# Minibinder mutants against a Bacteroidota N-acetylmuramoyl-L-alanine amidase

Target amidase sequence: MKKVDYLIIQSTESGEGIPVTKEDIIDLHTTDKKLGGYGFNRPGIDYLIQPDGAMETLVSEDNPTTVDLWGISEGKEGVLGICKHIAYVGGRTEKEVKSKDSRTTAQIKSLEAIVKFYVLKFPKIQVLGLDEAPAMKGKENPAFSVSIWLEEIGVPEINIFKKIKKE

Starting binder: NNFTPEELLRELEEEYGEVVRFFLDLPAEVKMSKRALAGFADFLYEDVASNPRFKGVTEDDLFRALGVEPR

This is the structural model for those sequences.
């Protein structure tokens, strides 16, 4: 397993109970911008967590990880490490009018197991929510405090990403 | 492989710690699908398969040790 410096927890920003497949994500992320997609050369999410807790792999370990796909570097190329992105299906109310921590109990347990595996495997890893990435400030994703959740599940403080606050 | 199922579980707990406890300590009220449990065992097996500590351990051996139903 290749080194991972950052594990980013996010949602699909979809309504609670609305199906989202990995194919939906792949299509959206890799379709040409002229056709309404994001134009990426690979999906911007590595793992997708379904409401029943099932983990689906979108990007194989053999493919290069884009360091700054979601703005971790604030536009500075090569500054941050290698990232992996885990998205749970959900993150908004059923009618999609506002953000919501819609994680099912199964999704919570799956996310916990994956996080603990990565922390065990890469002792220097930093775990954060998408909204804690510098370029993603103000975004309501994943709609819960990842840092608080990590403390609750017993992730060591040294593995919990800390925002650098400037006065 | 060189392990009984009980010995394999002990070795897995030593190597992977709380990750193994995910399978062992899941409360009955948590509704994890068979697909979800099998998926996590597959994810773990990717590491187990390349780990010299577990040479010769098959996916079936891992599922049996963890109490996970095969797909």
């Amino acid at each position: 397993m290749k080194k991972v410096d950052y594990l980013i927890i996010q949602s699909t920003e979809s309504g609670e109970g609305i199906p989202v497949t990995k194919e939906d994500i792949i299509d959206l992320h890799t379709t040409d911008k002229k056709l309404g997609g994001y134009g990426f050369n690979r999906p911007g999410i590595d793992y997708l967590i379904q409401p029943d807790g099932a983990m689906e792999t979108l990007v194989s370990e053999d493919n290069p990880t884009t360091v700054d796909l979601w703005g971790i570097s604030e536009g500075k190329e090569g500054v941050l490490g290698i990232c992996k992105h885990i998205a749970y299906v959900g993150g908004r109310t059923e009618k999609e009018v506002k953000s919501k921590d819609s994680r099912t109990t199964a999704q919570i347990k799956s996310l916990e197991a994956i996080v603990k595996f990565y922390v065990l495997k890469f002792p220097k890893i930093q775990v954060l929510g998408l909204d804690e990435a510098p370029a993603m400030k103000g975004k309501e994703n994943p709609a819960f405090s990842v840092s608080i959740w990590l403390e609750e599940i017993g992730v060591p403080e040294i593995n919990i990403f800390k925002k650098i606050k400037k006065e | 492989n060189n392990f009984t199922p009980e010995e394999l579980l002990r070795e897995l707990e030593e190597e992977y710690g709380e990750v193994v406890r995910f399978f062992l300590d899941l409360p009955a009220e948590v509704k994890m699908s068979k697909r979800a449990l099998a998926g996590f065992a597959d994810f773990l097996y990717e590491d187990v398969a390349s780990n010299p500590r577990f040479k010769g351990v098959t996916e079936d051996d891992l599922f049996r040790a963890l109490g996970v139903e095969p797909r």

All structures and binding outcomes here are predictions from a modeled interface, not measurements.

1. M32P with A36S, compared with the starting design (the first baseline), produces looser predicted binding. Binder Met32 rests on target Ala106, and binder Ala36 on target Gly53 and Ala54. Proline makes no lasting contact, serine only grazes its patch, and binder Ser33 loses its hydrogen bond to target Asp52. New contacts farther along the binder's third helix apparently do not compensate.

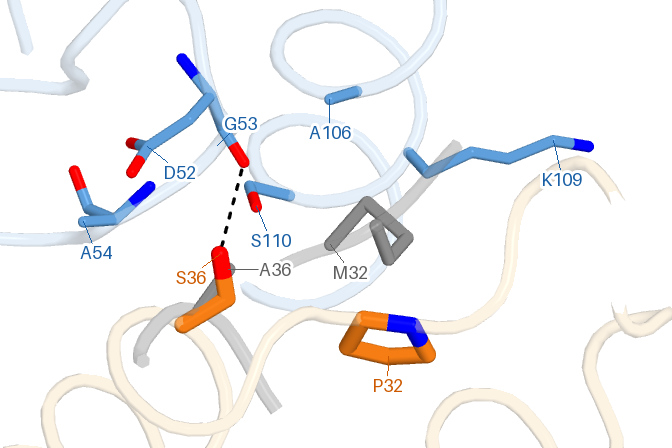
A36S and M32P near target Asp52, Gly53, Ala54 and Ala106, with old side chains gray, new ones orange and target residues blue. In every panel, a dashed line is a polar contact in that particular model; only those that persist from model to model count as bonds in the text.

2. When E18Y and L44D are modeled, the complex is greatly destabilized, and the binder has no reliable placement. Tyrosine cannot keep the salt bridge from binder Glu18 to target Lys116, while aspartate puts a charge where binder Leu44 meets target Phe117. Either could explain the loss.

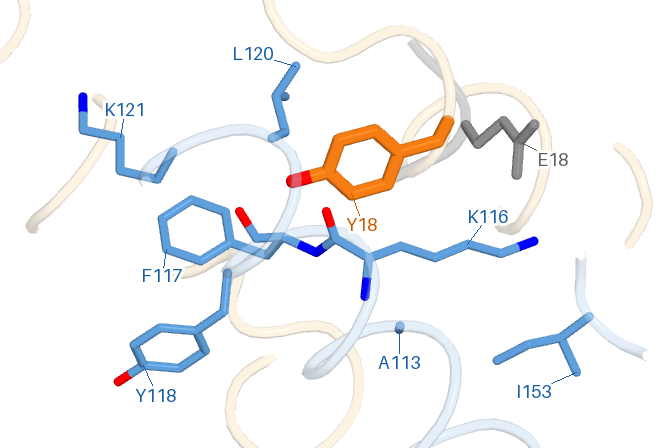
E18Y overlaid on the baseline pose, near target Lys116, Phe117 and Leu120.

3. Predicted affinity after R35K, A36P and D47Q is sharply reduced, leaving the pose uncertain. In the baseline, binder Arg35 pairs with target Asp52 and Glu56, and binder Asp47 with target Lys121. Lysine shortens the reach of the first, glutamine removes the charge of the second, and proline may distort the helix beside target Gly53.

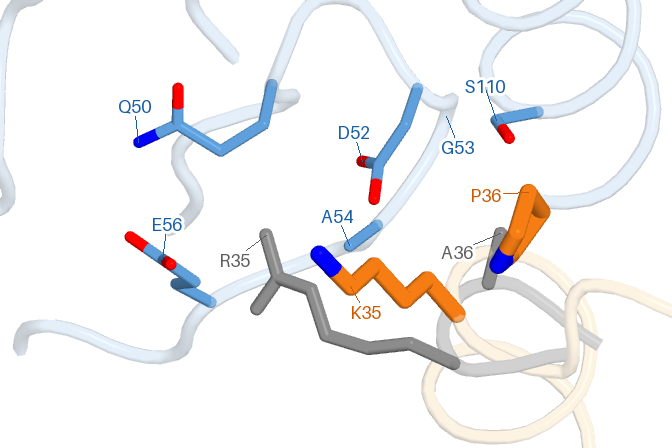
R35K and A36P overlaid on the baseline pose, near target Asp52, Gly53, Ala54 and Glu56.

4. With E15K and F40D, the complex is predicted to form far less readily, and no dependable arrangement emerges. Binder Glu15 only brushes target Leu120, whereas binder Phe40 lies against target Ala113 and Ile114. Burying a charge on that nonpolar patch is the likelier cause.

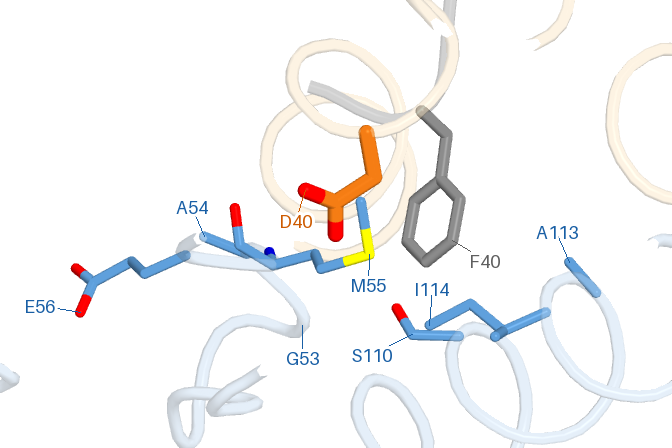
F40D overlaid on the baseline pose, near target Met55, Ala113 and Ile114.

5. When A28D and F40M are introduced, predicted binding improves, and both join the baseline. Binder Met40 keeps the contacts with target Ala113 and Ile114 and also reaches target Ser110, perhaps because a flexible chain fits better than a ring. Binder position 28 makes no lasting contact before or after, though its contribution cannot be separated.

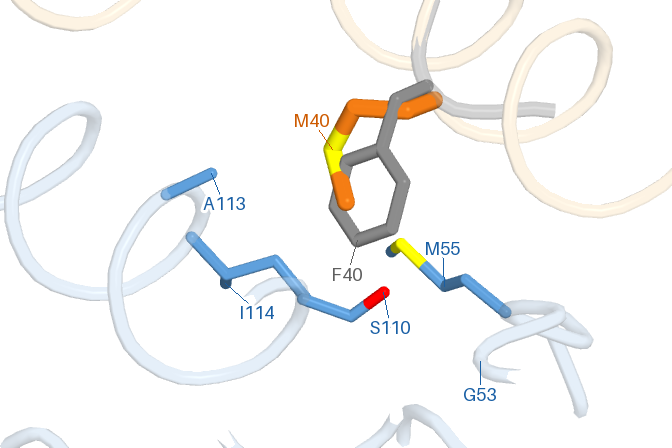
F40M beside target Ser110, Ala113 and Ile114.

6. Put simply, Y16L, R35L and F43W are predicted to make this binder stick much less tightly. It takes a different pose, with binder Leu16 off target Leu120 and binder Leu35 touching target Thr57, unable to form salt bridges. Binder Phe43 sits among target Tyr47, Met55, Ile114, Phe117 and Tyr118, but tryptophan lies against target Lys2, Val4, Lys121 and Phe122 and hydrogen-bonds to target Glu61. It may be too large for the original pocket.

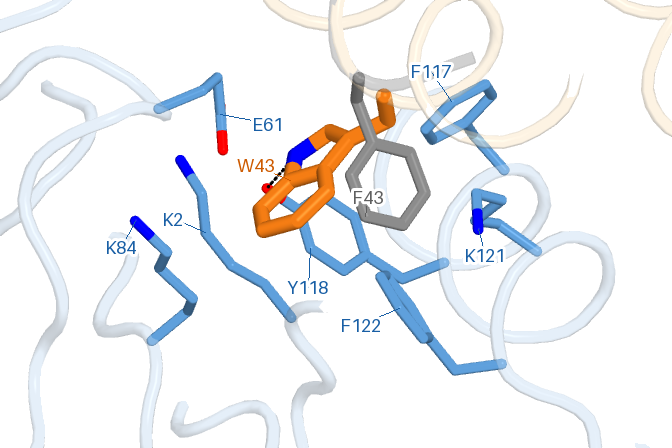
F43W near target Lys2, Glu61, Lys121 and Phe122, with the baseline overlaid on the new pose.

7. Y16M, F22L and A36E produce much looser predicted binding than the baseline. The pose shifts: binder position 16 leaves target Leu120, and position 22 moves from target Lys109 and Ala113 to Lys116 and Phe117. Binder Glu36 touches target Met55 and hydrogen-bonds to target Thr57, possibly because it cannot fit where alanine meets target Gly53.

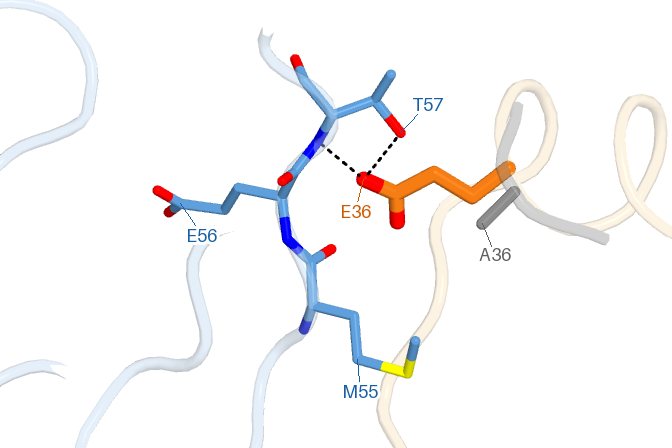
A36E near target Met55, Glu56 and Thr57, with the baseline overlaid on the new pose.

8. When Y16F and L26M are modeled, the complex is strongly destabilized. The binder sits differently, losing the contacts its Tyr16 and Leu26 make with target Leu120 and Lys109, respectively. The contacts do not explain why such mild changes cost so much.

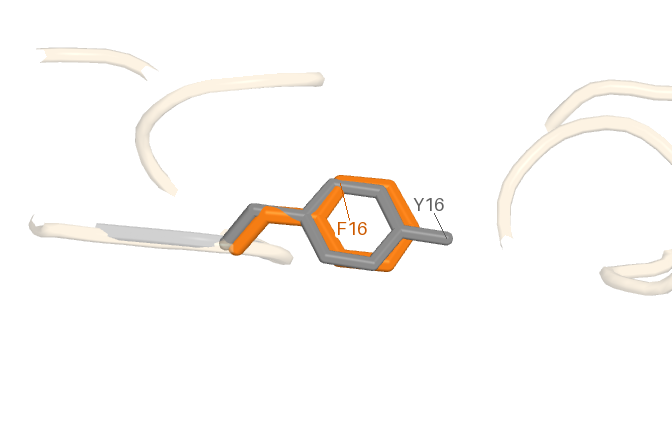
Y16F with the baseline overlaid on the new pose and no target residue near enough to draw.

9. Predicted affinity after V30Q and G39D is improved, and both are carried forward. Binder Gly39 has no stable contact, but aspartate lies against target Met55 and hydrogen-bonds to its backbone, a plausible source of the gain. Binder Gln30 keeps valine's contact with target Lys109 but not Thr105. Binder Met32 also reaches target Lys109, while binder Arg35 loses its salt bridge to target Asp52.

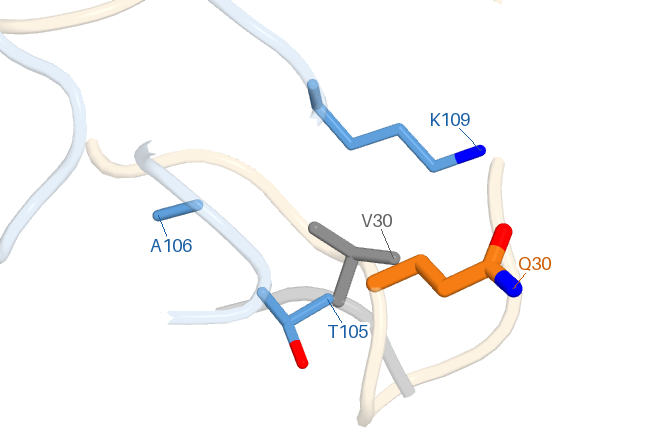
V30Q beside target Thr105, Ala106 and Lys109.

10. With Y16F, M40E and E46M, the complex is expected to form far less readily, and its geometry is unresolved. Binder Met40 covers target Met55, Ser110, Ala113 and Ile114, a mostly nonpolar surface that probably disfavors glutamate. Binder Glu46 only skims target Glu61, but binder Tyr16 rests on target Phe117 and Leu120, so its replacement may also matter.

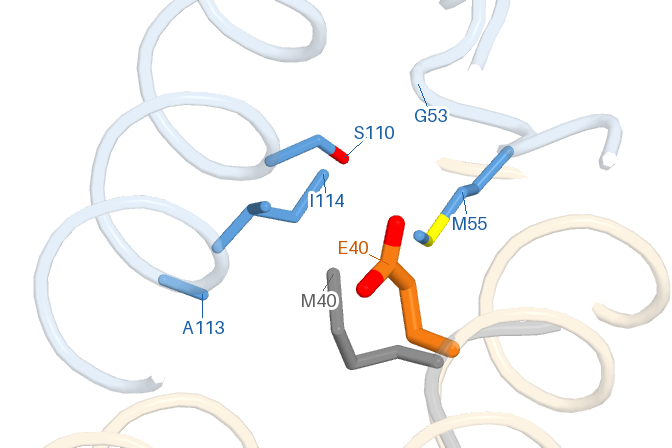
M40E overlaid on the baseline pose, near target Met55, Ser110, Ala113 and Ile114.

11. When V19I and D47M are introduced, predicted binding declines steeply, with no trustworthy pose. Methionine cannot reproduce the salt bridge from binder Asp47 to target Lys121. Isoleucine may also crowd target Lys116 and Phe117, which binder Val19 already touches.

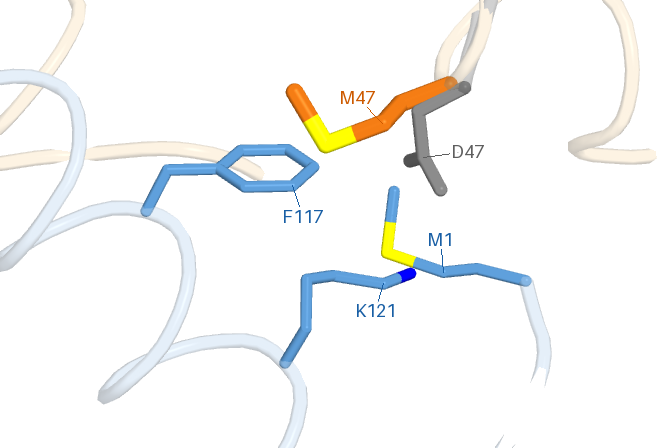
D47M overlaid on the baseline pose, near target Met1, Phe117 and Lys121.

12. Put simply, S33D and A36G make the modeled binder stick far less tightly, and it cannot be placed reliably. Binder Ser33 hydrogen-bonds to target Asp52, which would probably repel an aspartate. Glycine removes the methyl group that binder Ala36 sets against target Gly53 and may loosen the helix.

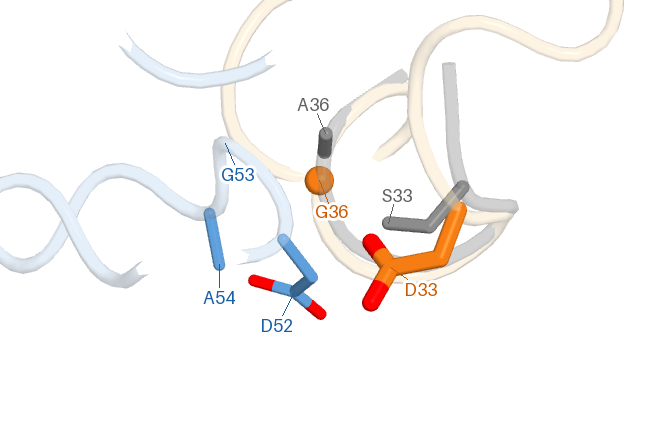
S33D and A36G overlaid on the baseline pose, near target Asp52, Gly53 and Ala54.

13. R35S and D47K produce far looser predicted binding than the baseline, without a settled pose. Serine gives up the salt bridge from binder Arg35 to target Glu56. Lysine puts a positive charge opposite target Lys121, likely turning attraction into repulsion.

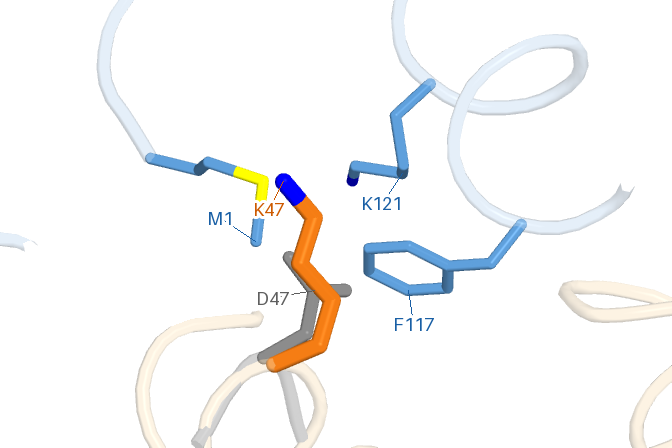
D47K overlaid on the baseline pose, near target Met1, Phe117 and Lys121.

14. When R35V and F43I are modeled, the complex is severely destabilized and its arrangement is uncertain. Valine cannot pair with target Glu56 as arginine does. Isoleucine probably fills the pocket of target Tyr47, Met55, Phe117 and Tyr118 less well than the ring of binder Phe43.

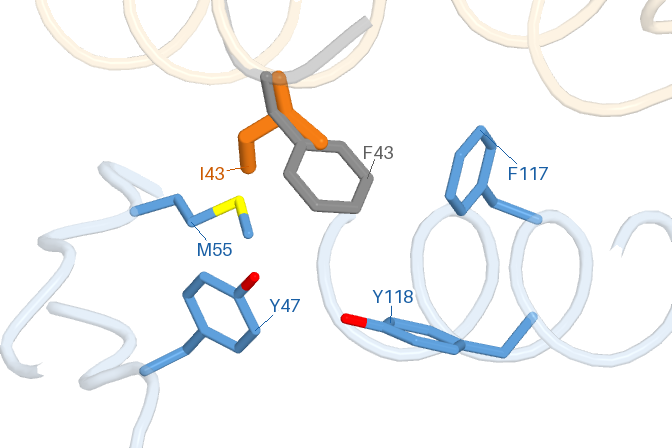
F43I overlaid on the baseline pose, near target Tyr47, Met55, Phe117 and Tyr118.

15. Predicted affinity after F22Y, L26E and D39S is improved, and all three enter the baseline. Binder Tyr22 keeps the ring's contacts with target Lys109, Ser110 and Ala113 and adds a hydrogen bond to that serine. Binder Ser39 retains the bond to the target Met55 backbone, and binder position 26, previously without lasting contact, now grazes target Lys109. Binder Arg35 regains its salt bridge to target Asp52, perhaps because the neighboring aspartate is gone. No mutation can be credited alone.

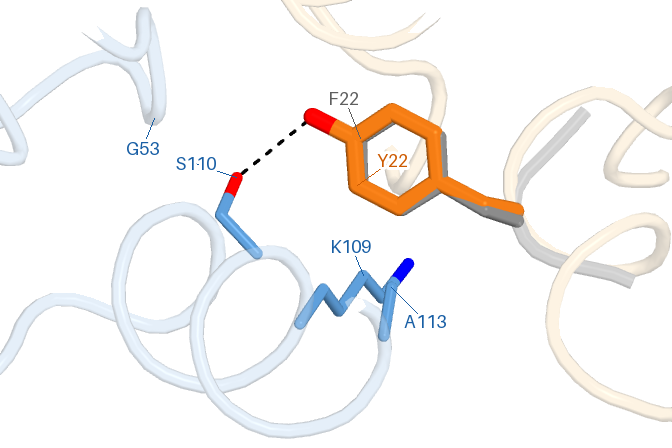
F22Y beside target Lys109, Ser110 and Ala113.

16. With E18F and F43V, the complex is predicted to form less readily. Binder Phe18 touches target Glu112 and Lys116, relieving a like-charge approach to the first but forfeiting the salt bridge to the second. Binder Val43 reaches only target Phe117, losing Tyr47, Met55, Ile114 and Tyr118, which suggests it is too small for the pocket.

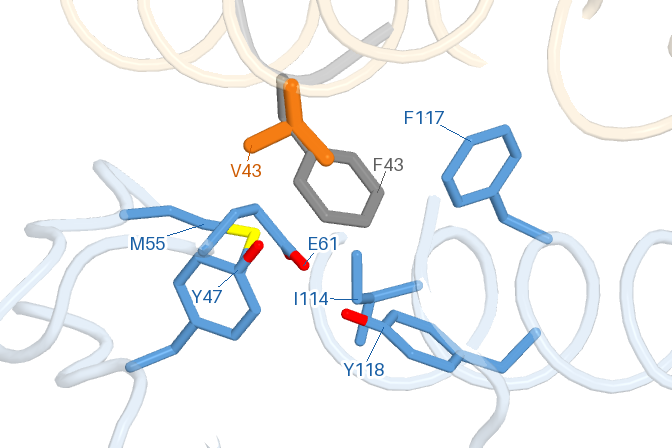
F43V near target Tyr47, Met55, Ile114, Phe117 and Tyr118.

17. When Q30W and S33R are introduced, predicted binding declines. The backbone of binder Gln30 hydrogen-bonds to target Lys109, whereas tryptophan holds no contact. Arginine only brushes target Asp52, losing serine's hydrogen bond, and binder Met32 leaves target Ala106 and Lys109. The added bulk may lift this loop away.

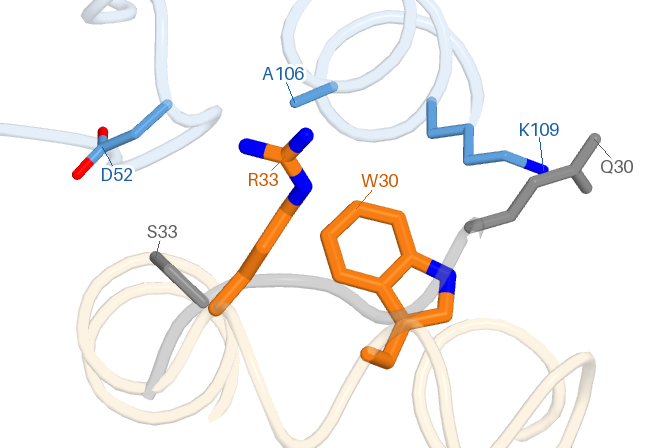
S33R and Q30W near target Asp52, Ala106 and Lys109.

The best design is mutant 15, which carries F22Y, L26E, A28D, V30Q, G39S and F40M relative to the start. It is predicted to bind far better than the starting binder, with a confidently modeled interface.

Final binder: NNFTPEELLRELEEEYGEVVRYFLDEPDEQKMSKRALASMADFLYEDVASNPRFKGVTEDDLFRALGVEPR

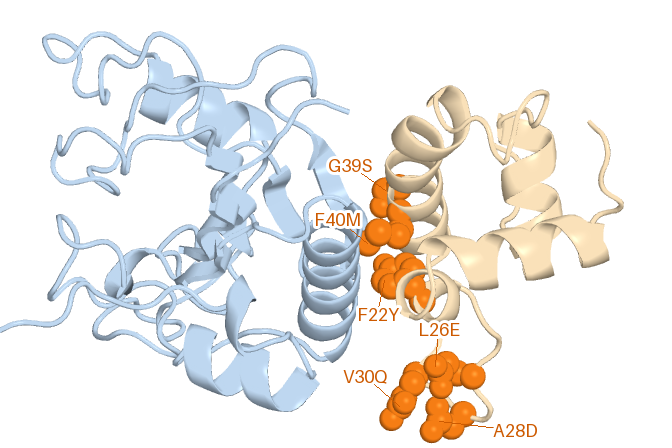
The final complex, with the target pale blue, the binder pale orange and side chains that differ from the start as orange spheres.

The predictions favor a nonpolar center on the binder's third helix: Met40 against target Ala113 and Ile114, Phe43 in the pocket around target Tyr47, Met55 and Tyr118, and Leu44 on target Phe117. Binder Tyr16 and Val19 extend this surface toward target Lys116 and Leu120.

Around that center they favor complementary charges, with binder Glu18 facing target Lys116, binder Arg35 facing target Asp52 and Glu56, and binder Asp47 facing target Lys121. They also favor a small residue like binder Ala36 against target Gly53, and hydrogen bonds from binder Tyr22, Ser33 and Ser39 (or Asp39) to target Ser110, Asp52 and the Met55 backbone, respectively.

In the binder, they disfavor acids at position 40, larger or smaller residues at 43, bulk or charge at 33, replacement of Tyr16 or Ala36, and removal of the paired charges. Every mutant combines mutations, so these single-position preferences remain inferences.